# A minibinder against a flavin reductase-like protein

The target was a flavin reductase-like domain-containing protein from Gammaproteobacteria. The site took in a helix and the loop following it, several strands with their neighbouring loops, and a patch near the N-terminus.

Target sequence: MTTEIFKQALGRFATGVCVVNFLDGDVAEGVTISAFSSLSLAPQKVLFCLGNQGKSQQRFQQVDRFSISILTAEQTVLAYQFAGESRDGIESQLMTVDGLPAVRDALAVLVCAKGASYPEGDHDIVIGDVQQIVLGDSQKAPLLYYRSTMSEGPIYET

Starting design, 84 residues: GKILELDEIFEIVEEFMKEKGYNEKQKAALYPQLVKLLKKENGLSDSPLDLKAYPVTIAKEKLIKLLDDFDKNVDEYVAEFARQ

Structure prediction before any mutation:
């Protein structure tokens, strides 16, 4: 099976966009992730997949707690910044939740204890044991990732 | 020419945006063009979001060309991005 067909198939699965934040010493770090899923209601667990061939895994290795921020469409620049190596101006976009950096004004923030990690090829499946949830403004449009394009998702009105 | 690594790439791009005084819409339009170029030059798929998972590099002259082309056409790129 060719790599190109696999990439095309995966791109057809629309996702939200998250930022995983943590402390590396005193430094707020982050990584932009689309490979996120709920996992369990009782106990409350989530997972995300972290690339294990580079700096992201190295920085995350000694972490025992992290946050997951589900992004709004207004946070596209921040999503690209945490996808790369931006250091400029990101601190004003963060807040502190239970001693952890998290994205200010996200749709939701999940505060997690780091659970088990499972290496699976070039990514690790990282379990998050949810400790706290902060809900943001539900009237903000979500940031979507579809066919390698970030875009504004729908706003549901009731 | 000089080969840049990911941290150098983002540092140059951020300094460029500060020098030009780009607003949030202009920044949002630039980053997709940067990421598209970096993935093309490194043989990466479109799927992964985290560039830090890979040893991303680019020749400095190619980065400068992207930035110059973007700046000369910034209104067109912003309008194109806004339609998505």
């Amino acid at each position: 099976m060719t790599t190109e067909i696999f990439k095309q198939a995966l791109g057809r699965f629309a996702t939200g966009v998250c930022v995983v934040n943590f402390l590396d010493g005193d430094v707020a770090e982050g990584v932009t992730i689309s490979a996120f899923s709920s996992l369990s209601l009782a106990p409350q667990k989530v997972l995300f997949c972290l690339g294990n061939q580079g700096k992201s895994q190295q920085r995350f290795q000694q972490v025992d707690r992290f946050s997951i921020s589900i992004l709004t469409a207004e946070q596209t620049v921040l999503a690209y910044q945490f996808a790369g190596e931006s250091r400029d101006g990101i601190e004003s976009q963060l807040m502190t939740v239970d001693g952890l950096p998290a994205v200010r004004d996200a749709l939701a923030v999940l505060v997690c204890a780091k659970g088990a990690s499972y290496p699976e090829g070039d990514h690790d499946i990282v379990i998050g044991d949810v400790q706290q949830i902060v809900l943001g403004d539900s009237q903000k449009a979500p940031l979507l990732y579809y066919r390698s394009t970030m875009s504004e998702g729908p706003i549901y009105e009731t | 020419g000089k080969i840049l690594e990911l941290d150098e790439i983002f540092e140059i791009v951020e300094e460029f945006m500060k020098e030009k005084g780009y607003n949030e819409k202009q920044k949002a339009a630039l980053y997709p063009q940067l990421v598209k170029l970096l993935k093309k030059e490194n043989g990466l798929s479109d799927s992964p979001l985290d560039l830090k998972a890979y040893p991303v590099t680019i020749a400095k002259e190619k980065l400068i060309k992207l930035l110059d082309d973007f700046d000369k056409n910034v209104d067109e790129y912003v309008a194109e991005f806004a339609r998505q």

Nothing here was measured: both the structures and the outcomes were computed predictions. Each variant was built on the best design so far, called the incumbent, and compared with it.

## The central loop and helix 1

K18R+L51Y changed binder K18, which formed a salt bridge with target D88, and binder L51, whose backbone hydrogen-bonded to that of target A83. The variant scored below the starting design. R18 kept the salt bridge, while Y51 lay against A83 without the backbone bond, and binder D46 lost its bond to target Y145. The bulky ring may have disturbed the loop, though the two edits were not separated.

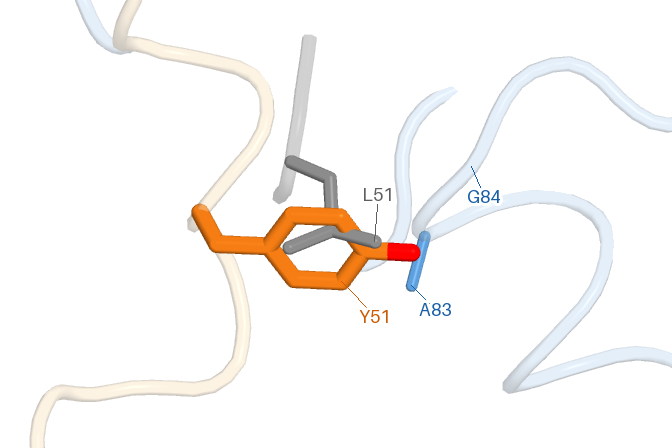
Binder edit L51Y beside target A83 and G84, with the old side chain gray, the new one orange and target residues blue. Throughout, dashed lines are the polar contacts of just the one model drawn; the text goes by what most predictions agree on, which may be fewer bonds.

In E14D+L49I, the old glutamate had hydrogen-bonded to target S86 near the like-charged D88, and the leucine had rested on target V17, T32, S34, Y145 and M150. This pair scored above the starting design and became the incumbent. D14 still bonded to S86 and also reached the backbone of target R87. I49 sat against T32, I33, Y145 and M150. Either the shorter acid or the branched hydrophobe may have fitted more closely.

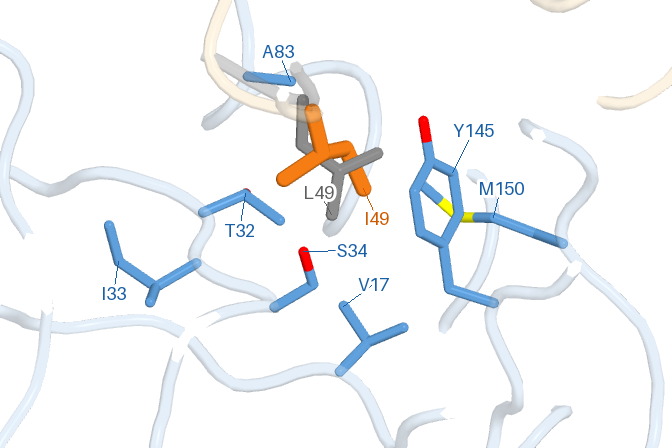
L49I among target V17, T32, I33, S34, Y145 and M150.

S47E+K52M altered a serine that only grazed the target and a lysine that hydrogen-bonded to the backbone of target G30, F82 and G84. It was expected to hurt considerably. E47 made almost no contact, and M52 kept its backbone bond to target K55 but lost the other three. Methionine has no amino group to offer backbone carbonyls, a likely cause, although E47 may have contributed.

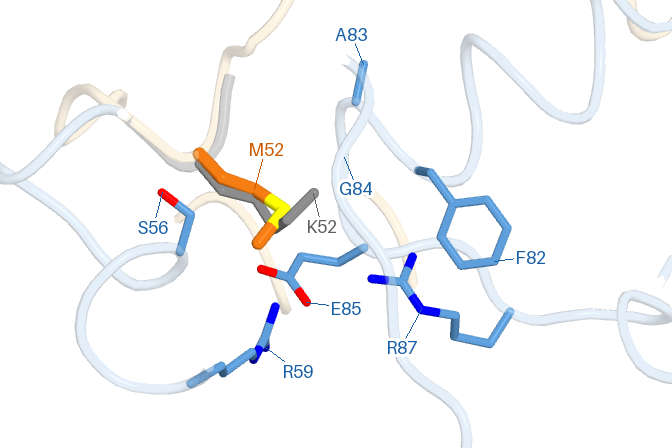
K52M near target S56, F82, G84, E85 and R87.

L51F alone replaced the binder leucine whose backbone paired with target A83. It scored below the incumbent. The backbone bond survived, so the contacts did not explain the drop. Together with the tyrosine variant, it suggested that an aromatic ring was a poor fit here.

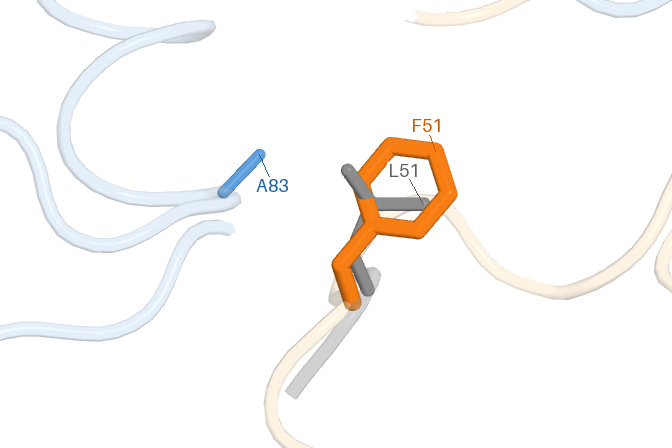
L51F next to target A83.

## Helix 2 and the start of the loop

P32E exchanged a proline in binder helix 2 that leaned on target Y80. The edit was expected to help and was carried forward. E32 still lay against Y80, and neighbouring binder Y31 gained a hydrogen bond to target S86. Proline lacks a backbone NH and constrains a helix, so removing it may have let this one settle better.

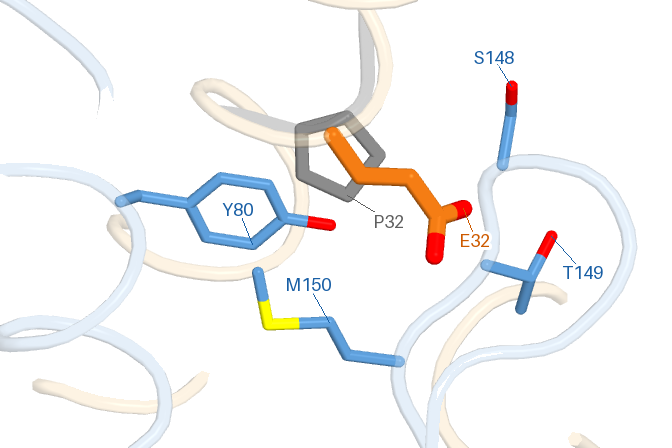
P32E with target Y80, S148, T149 and M150.

Binder S47 had no lasting contact with the target before the edit S47N. The variant scored level with the incumbent and was not kept. N47 hydrogen-bonded to target S34 and the backbone of target L10, but these bonds may only have repaid the cost of displacing water.

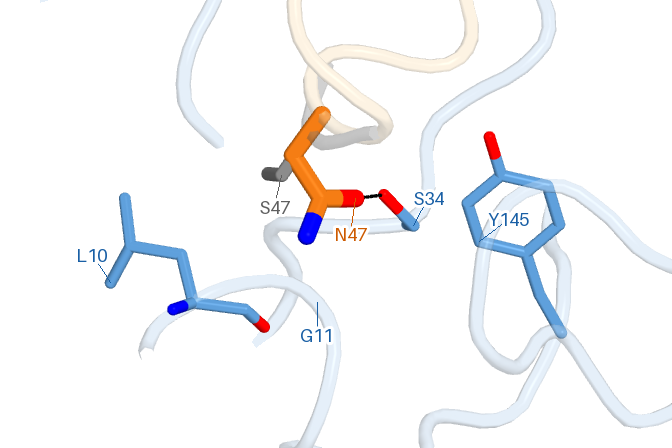
S47N near target L10, G11, S34 and Y145.

E24F put a ring on binder helix 2, where the glutamate had just brushed target V77. It was expected to make little difference, and E24 stayed. F24 settled against target E74 and V77, probably too near the rim of the interface to bury much useful surface.

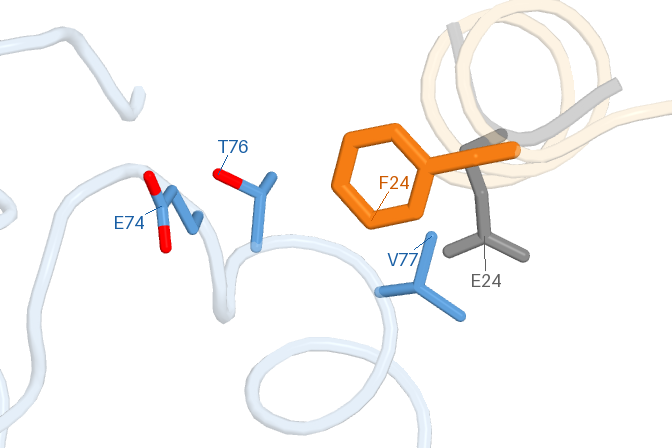
E24F beside target E74, T76 and V77.

## Contacts with the strands and the E85 loop

D7R+I49K changed binder D7, which lay against target E85, and binder I49, which was nestled among target T32, I33, Y145 and M150. The variant scored far below the incumbent. The binder adopted a different pose, in which R7 formed a salt bridge with E85 and K49 found no stable partner. A charge in a largely nonpolar patch was the likelier problem, though neither edit was tested alone.

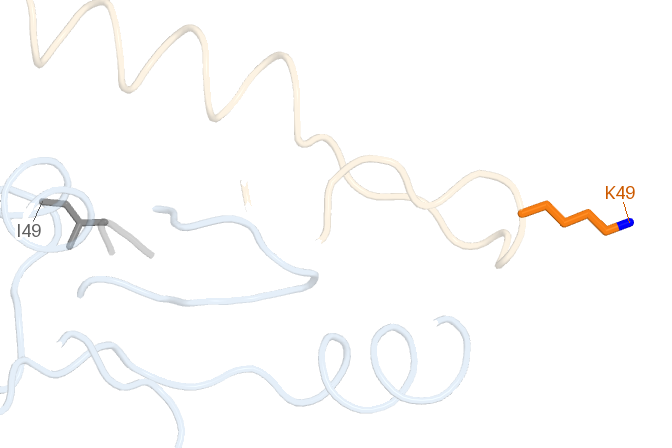
I49K with the old binder overlaid on the new pose and no target residue near enough to draw.

D50N removed the charge from a binder aspartate that touched target V31 and hydrogen-bonded to target S56. The change was expected to hurt. N50 stayed against V31 but lost the bond to S56, suggesting that the serine hydroxyl needed the stronger acceptor that a carboxylate provides.

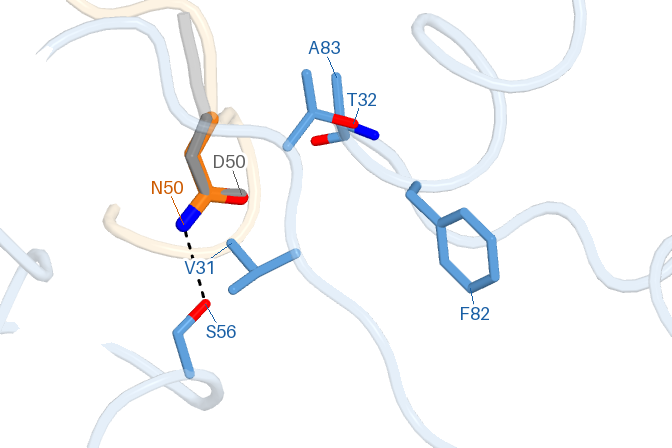
D50N among target V31, T32, S56, F82 and A83.

F10L+D46V replaced the binder ring covering target G84, E85 and S86, along with an aspartate hydrogen-bonded to target S148. It scored well below the incumbent. L10 no longer reached S86, while V46 touched target K7 and S148 and made backbone bonds to Y145 and S148. Binder helix 2 also lost contacts with target Y80 and Q81. The smaller residue at position 10 may have loosened the seating of the helices, but valine could not be ruled out as the cause.

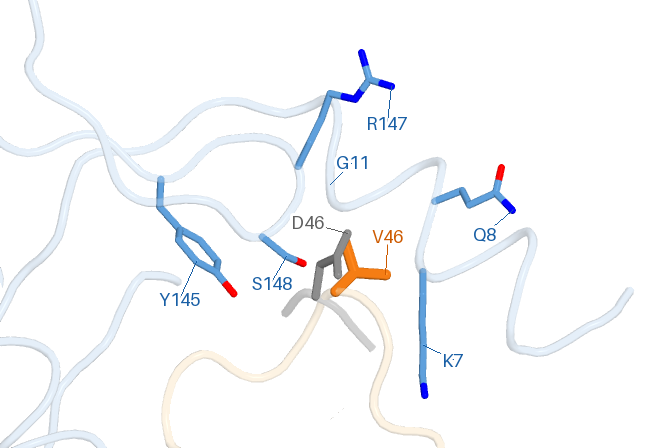
D46V near target K7, Y145, R147 and S148.

## The two ends of the loop

D46A+Y54W changed the same aspartate, bonded to target S148, and a binder tyrosine that skimmed target H123. The variant scored about even with the incumbent and was set aside. A46 touched target K7 and gave up the S148 bond, while W54 lay on target Q53 and H123. Either the aspartate was dispensable or the larger ring offset its loss.

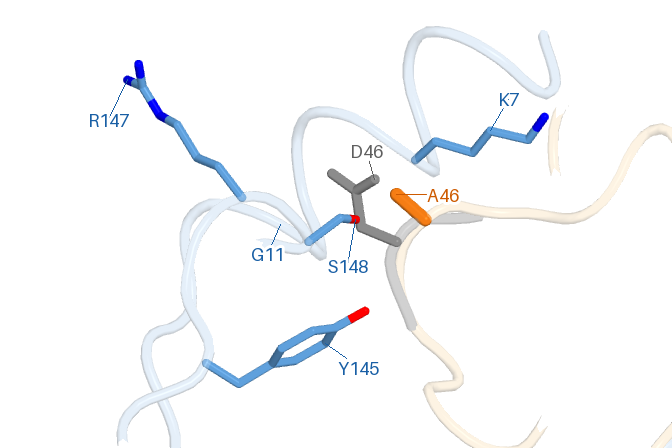
D46A with target K7, Y145, R147 and S148.

Before D14N+A53V, binder D14 hydrogen-bonded to target S86, and binder A53 paired its backbone with that of target G54. The combination was expected to hurt badly. N14 lost the S86 bond, although it also removed a like charge near target D88. V53 kept its backbone bond and pressed on target G51. A weaker acceptor at 14, crowding at 53, or both could have been responsible.

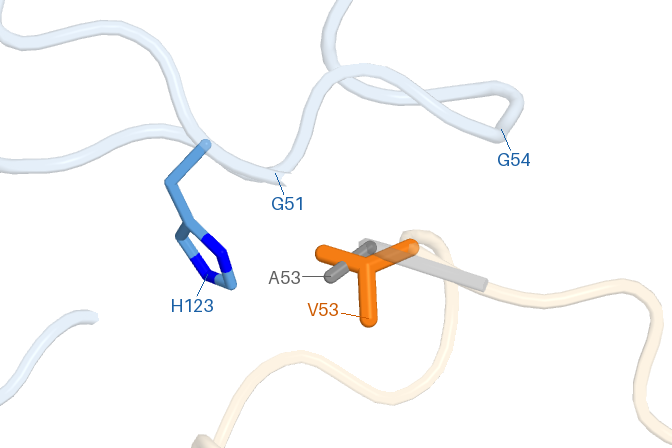
A53V beside target G51, G54 and H123.

## Helix 2 and the surface around Y80

E32R reversed the charge of the binder glutamate resting on target Y80. It scored much the same as the incumbent, so E32 remained. R32 left Y80 and hydrogen-bonded to target T149. Since both charges served, the earlier gain at this position probably came from removing proline.

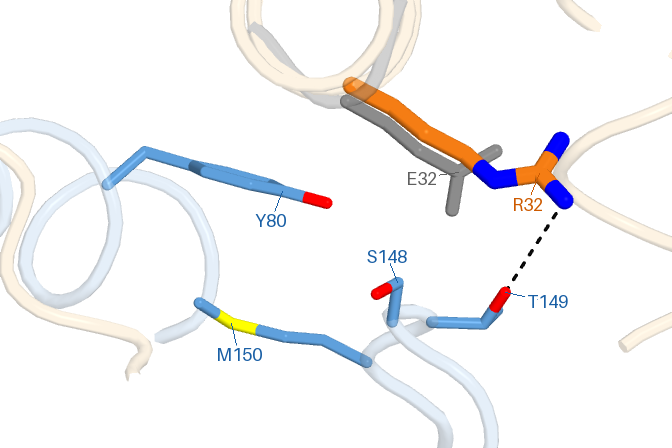
E32R with target Y80, S148, T149 and M150.

K36P+K39D edited two binder lysines: K36 made no persistent target contact, and K39 hydrogen-bonded to target Y145. This variant fell far below the incumbent. D39 bonded to target Y80 instead and touched T149, while P36 remained out of contact. The pose shifted, and binder F10 slid from target G84 and E85 onto Y80. Proline may have distorted helix 2, though the charge reversal could also have moved it.

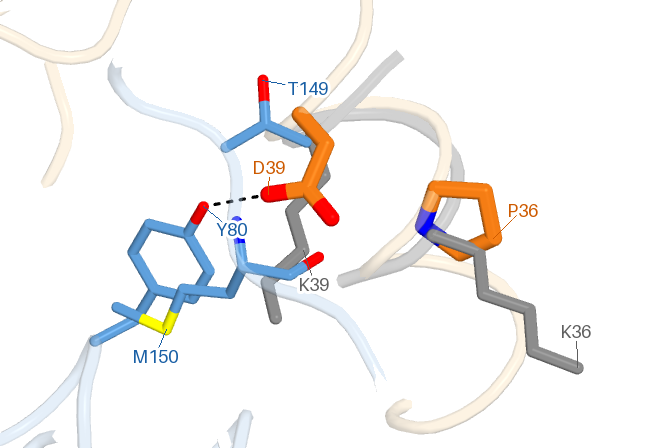
K39D and K36P near target Y80, T149 and M150, with the old binder overlaid on the new pose.

Y31R+D46F replaced a binder tyrosine that lay across target V77, Y80 and Q81 and bonded to S86, plus the aspartate bonded to target S148. It was expected to hurt severely. In a different pose, R31 formed a salt bridge with target D88, and F46 occupied the target V17, T32, Y145 and M150 patch that binder I49 had used. Loss of the tyrosine's broad contact and competition for that patch were both plausible causes.

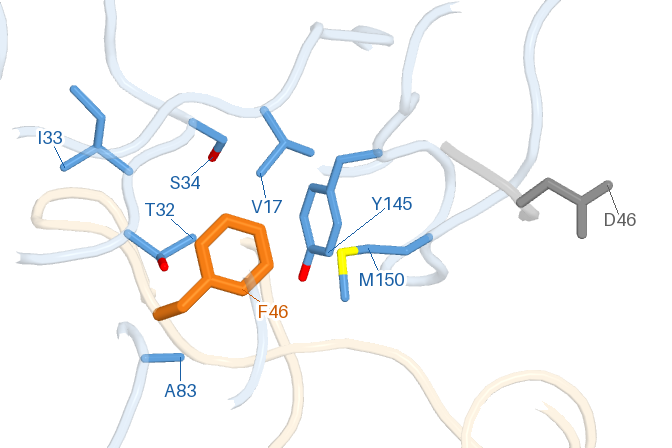
D46F among target V17, T32, A83, Y145 and M150, with the old binder overlaid on the new pose.

V35F+P48D changed a binder valine touching target Y80 and a loop proline touching target H123. The variant scored above the incumbent and replaced it. F35 spanned target Y80 and A83, while D48 made only glancing contact with H123 and Y145. Binder I49 also gained target V17, and binder K39 bonded to target S148. The ring may have filled spare room, or the loop may have relaxed without its proline.

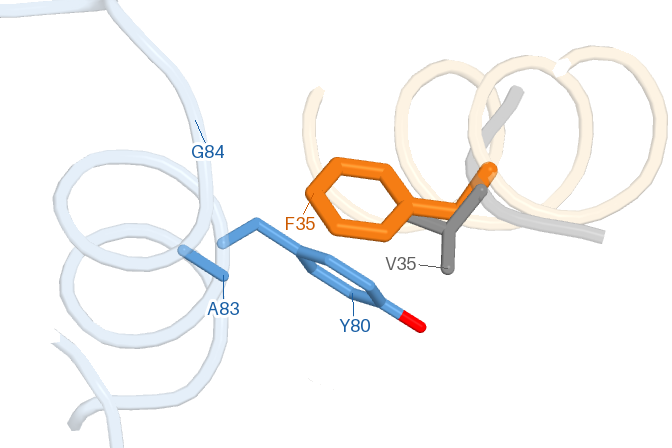
V35F against target Y80, A83 and G84.

## What the target wants from a binder

The best design carried E14D+P32E+V35F+P48D+L49I. It scored far above the starting design, and its interface was predicted with confidence.

Final sequence: GKILELDEIFEIVDEFMKEKGYNEKQKAALYEQLFKLLKKENGLSDSDIDLKAYPVTIAKEKLIKLLDDFDKNVDEYVAEFARQ

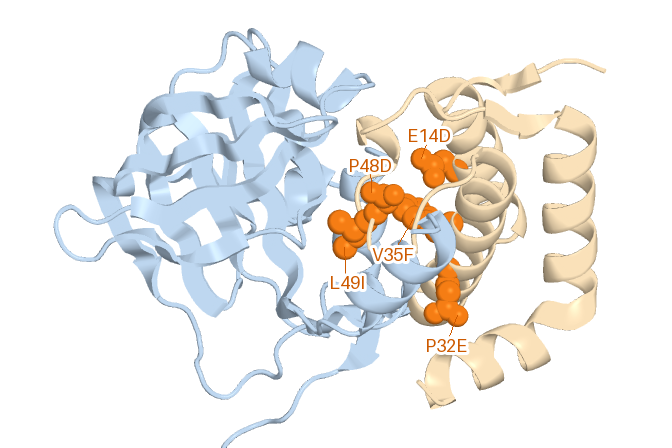
The final complex, with the target pale blue, the binder pale orange and side chains changed from the start as orange spheres.

The predictions favored a binder loop with an aliphatic residue at 49 against target T32, Y145 and M150, an aspartate at 50 for target S56, leucine at 51, and a lysine at 52 reaching the backbone of target F82 and G84. On the binder helices, they favored aromatics at 10, 31 and 35 over the target surface from V77 to S86, an acid at 14 for target S86, and a replacement for proline at 32, where either charge served. Of these, only positions 32, 50 and 51 were tested by single edits.

The clearest things to avoid were an aromatic at binder position 51 and asparagine at 50. Variants with lysine at 49, methionine at 52, proline at 36 or a ring at 46 were expected to hurt greatly, though each carried a second edit. Extra contacts at 24 and 47 brought no predicted gain, and new salt bridges did not rescue variants that lost their pose.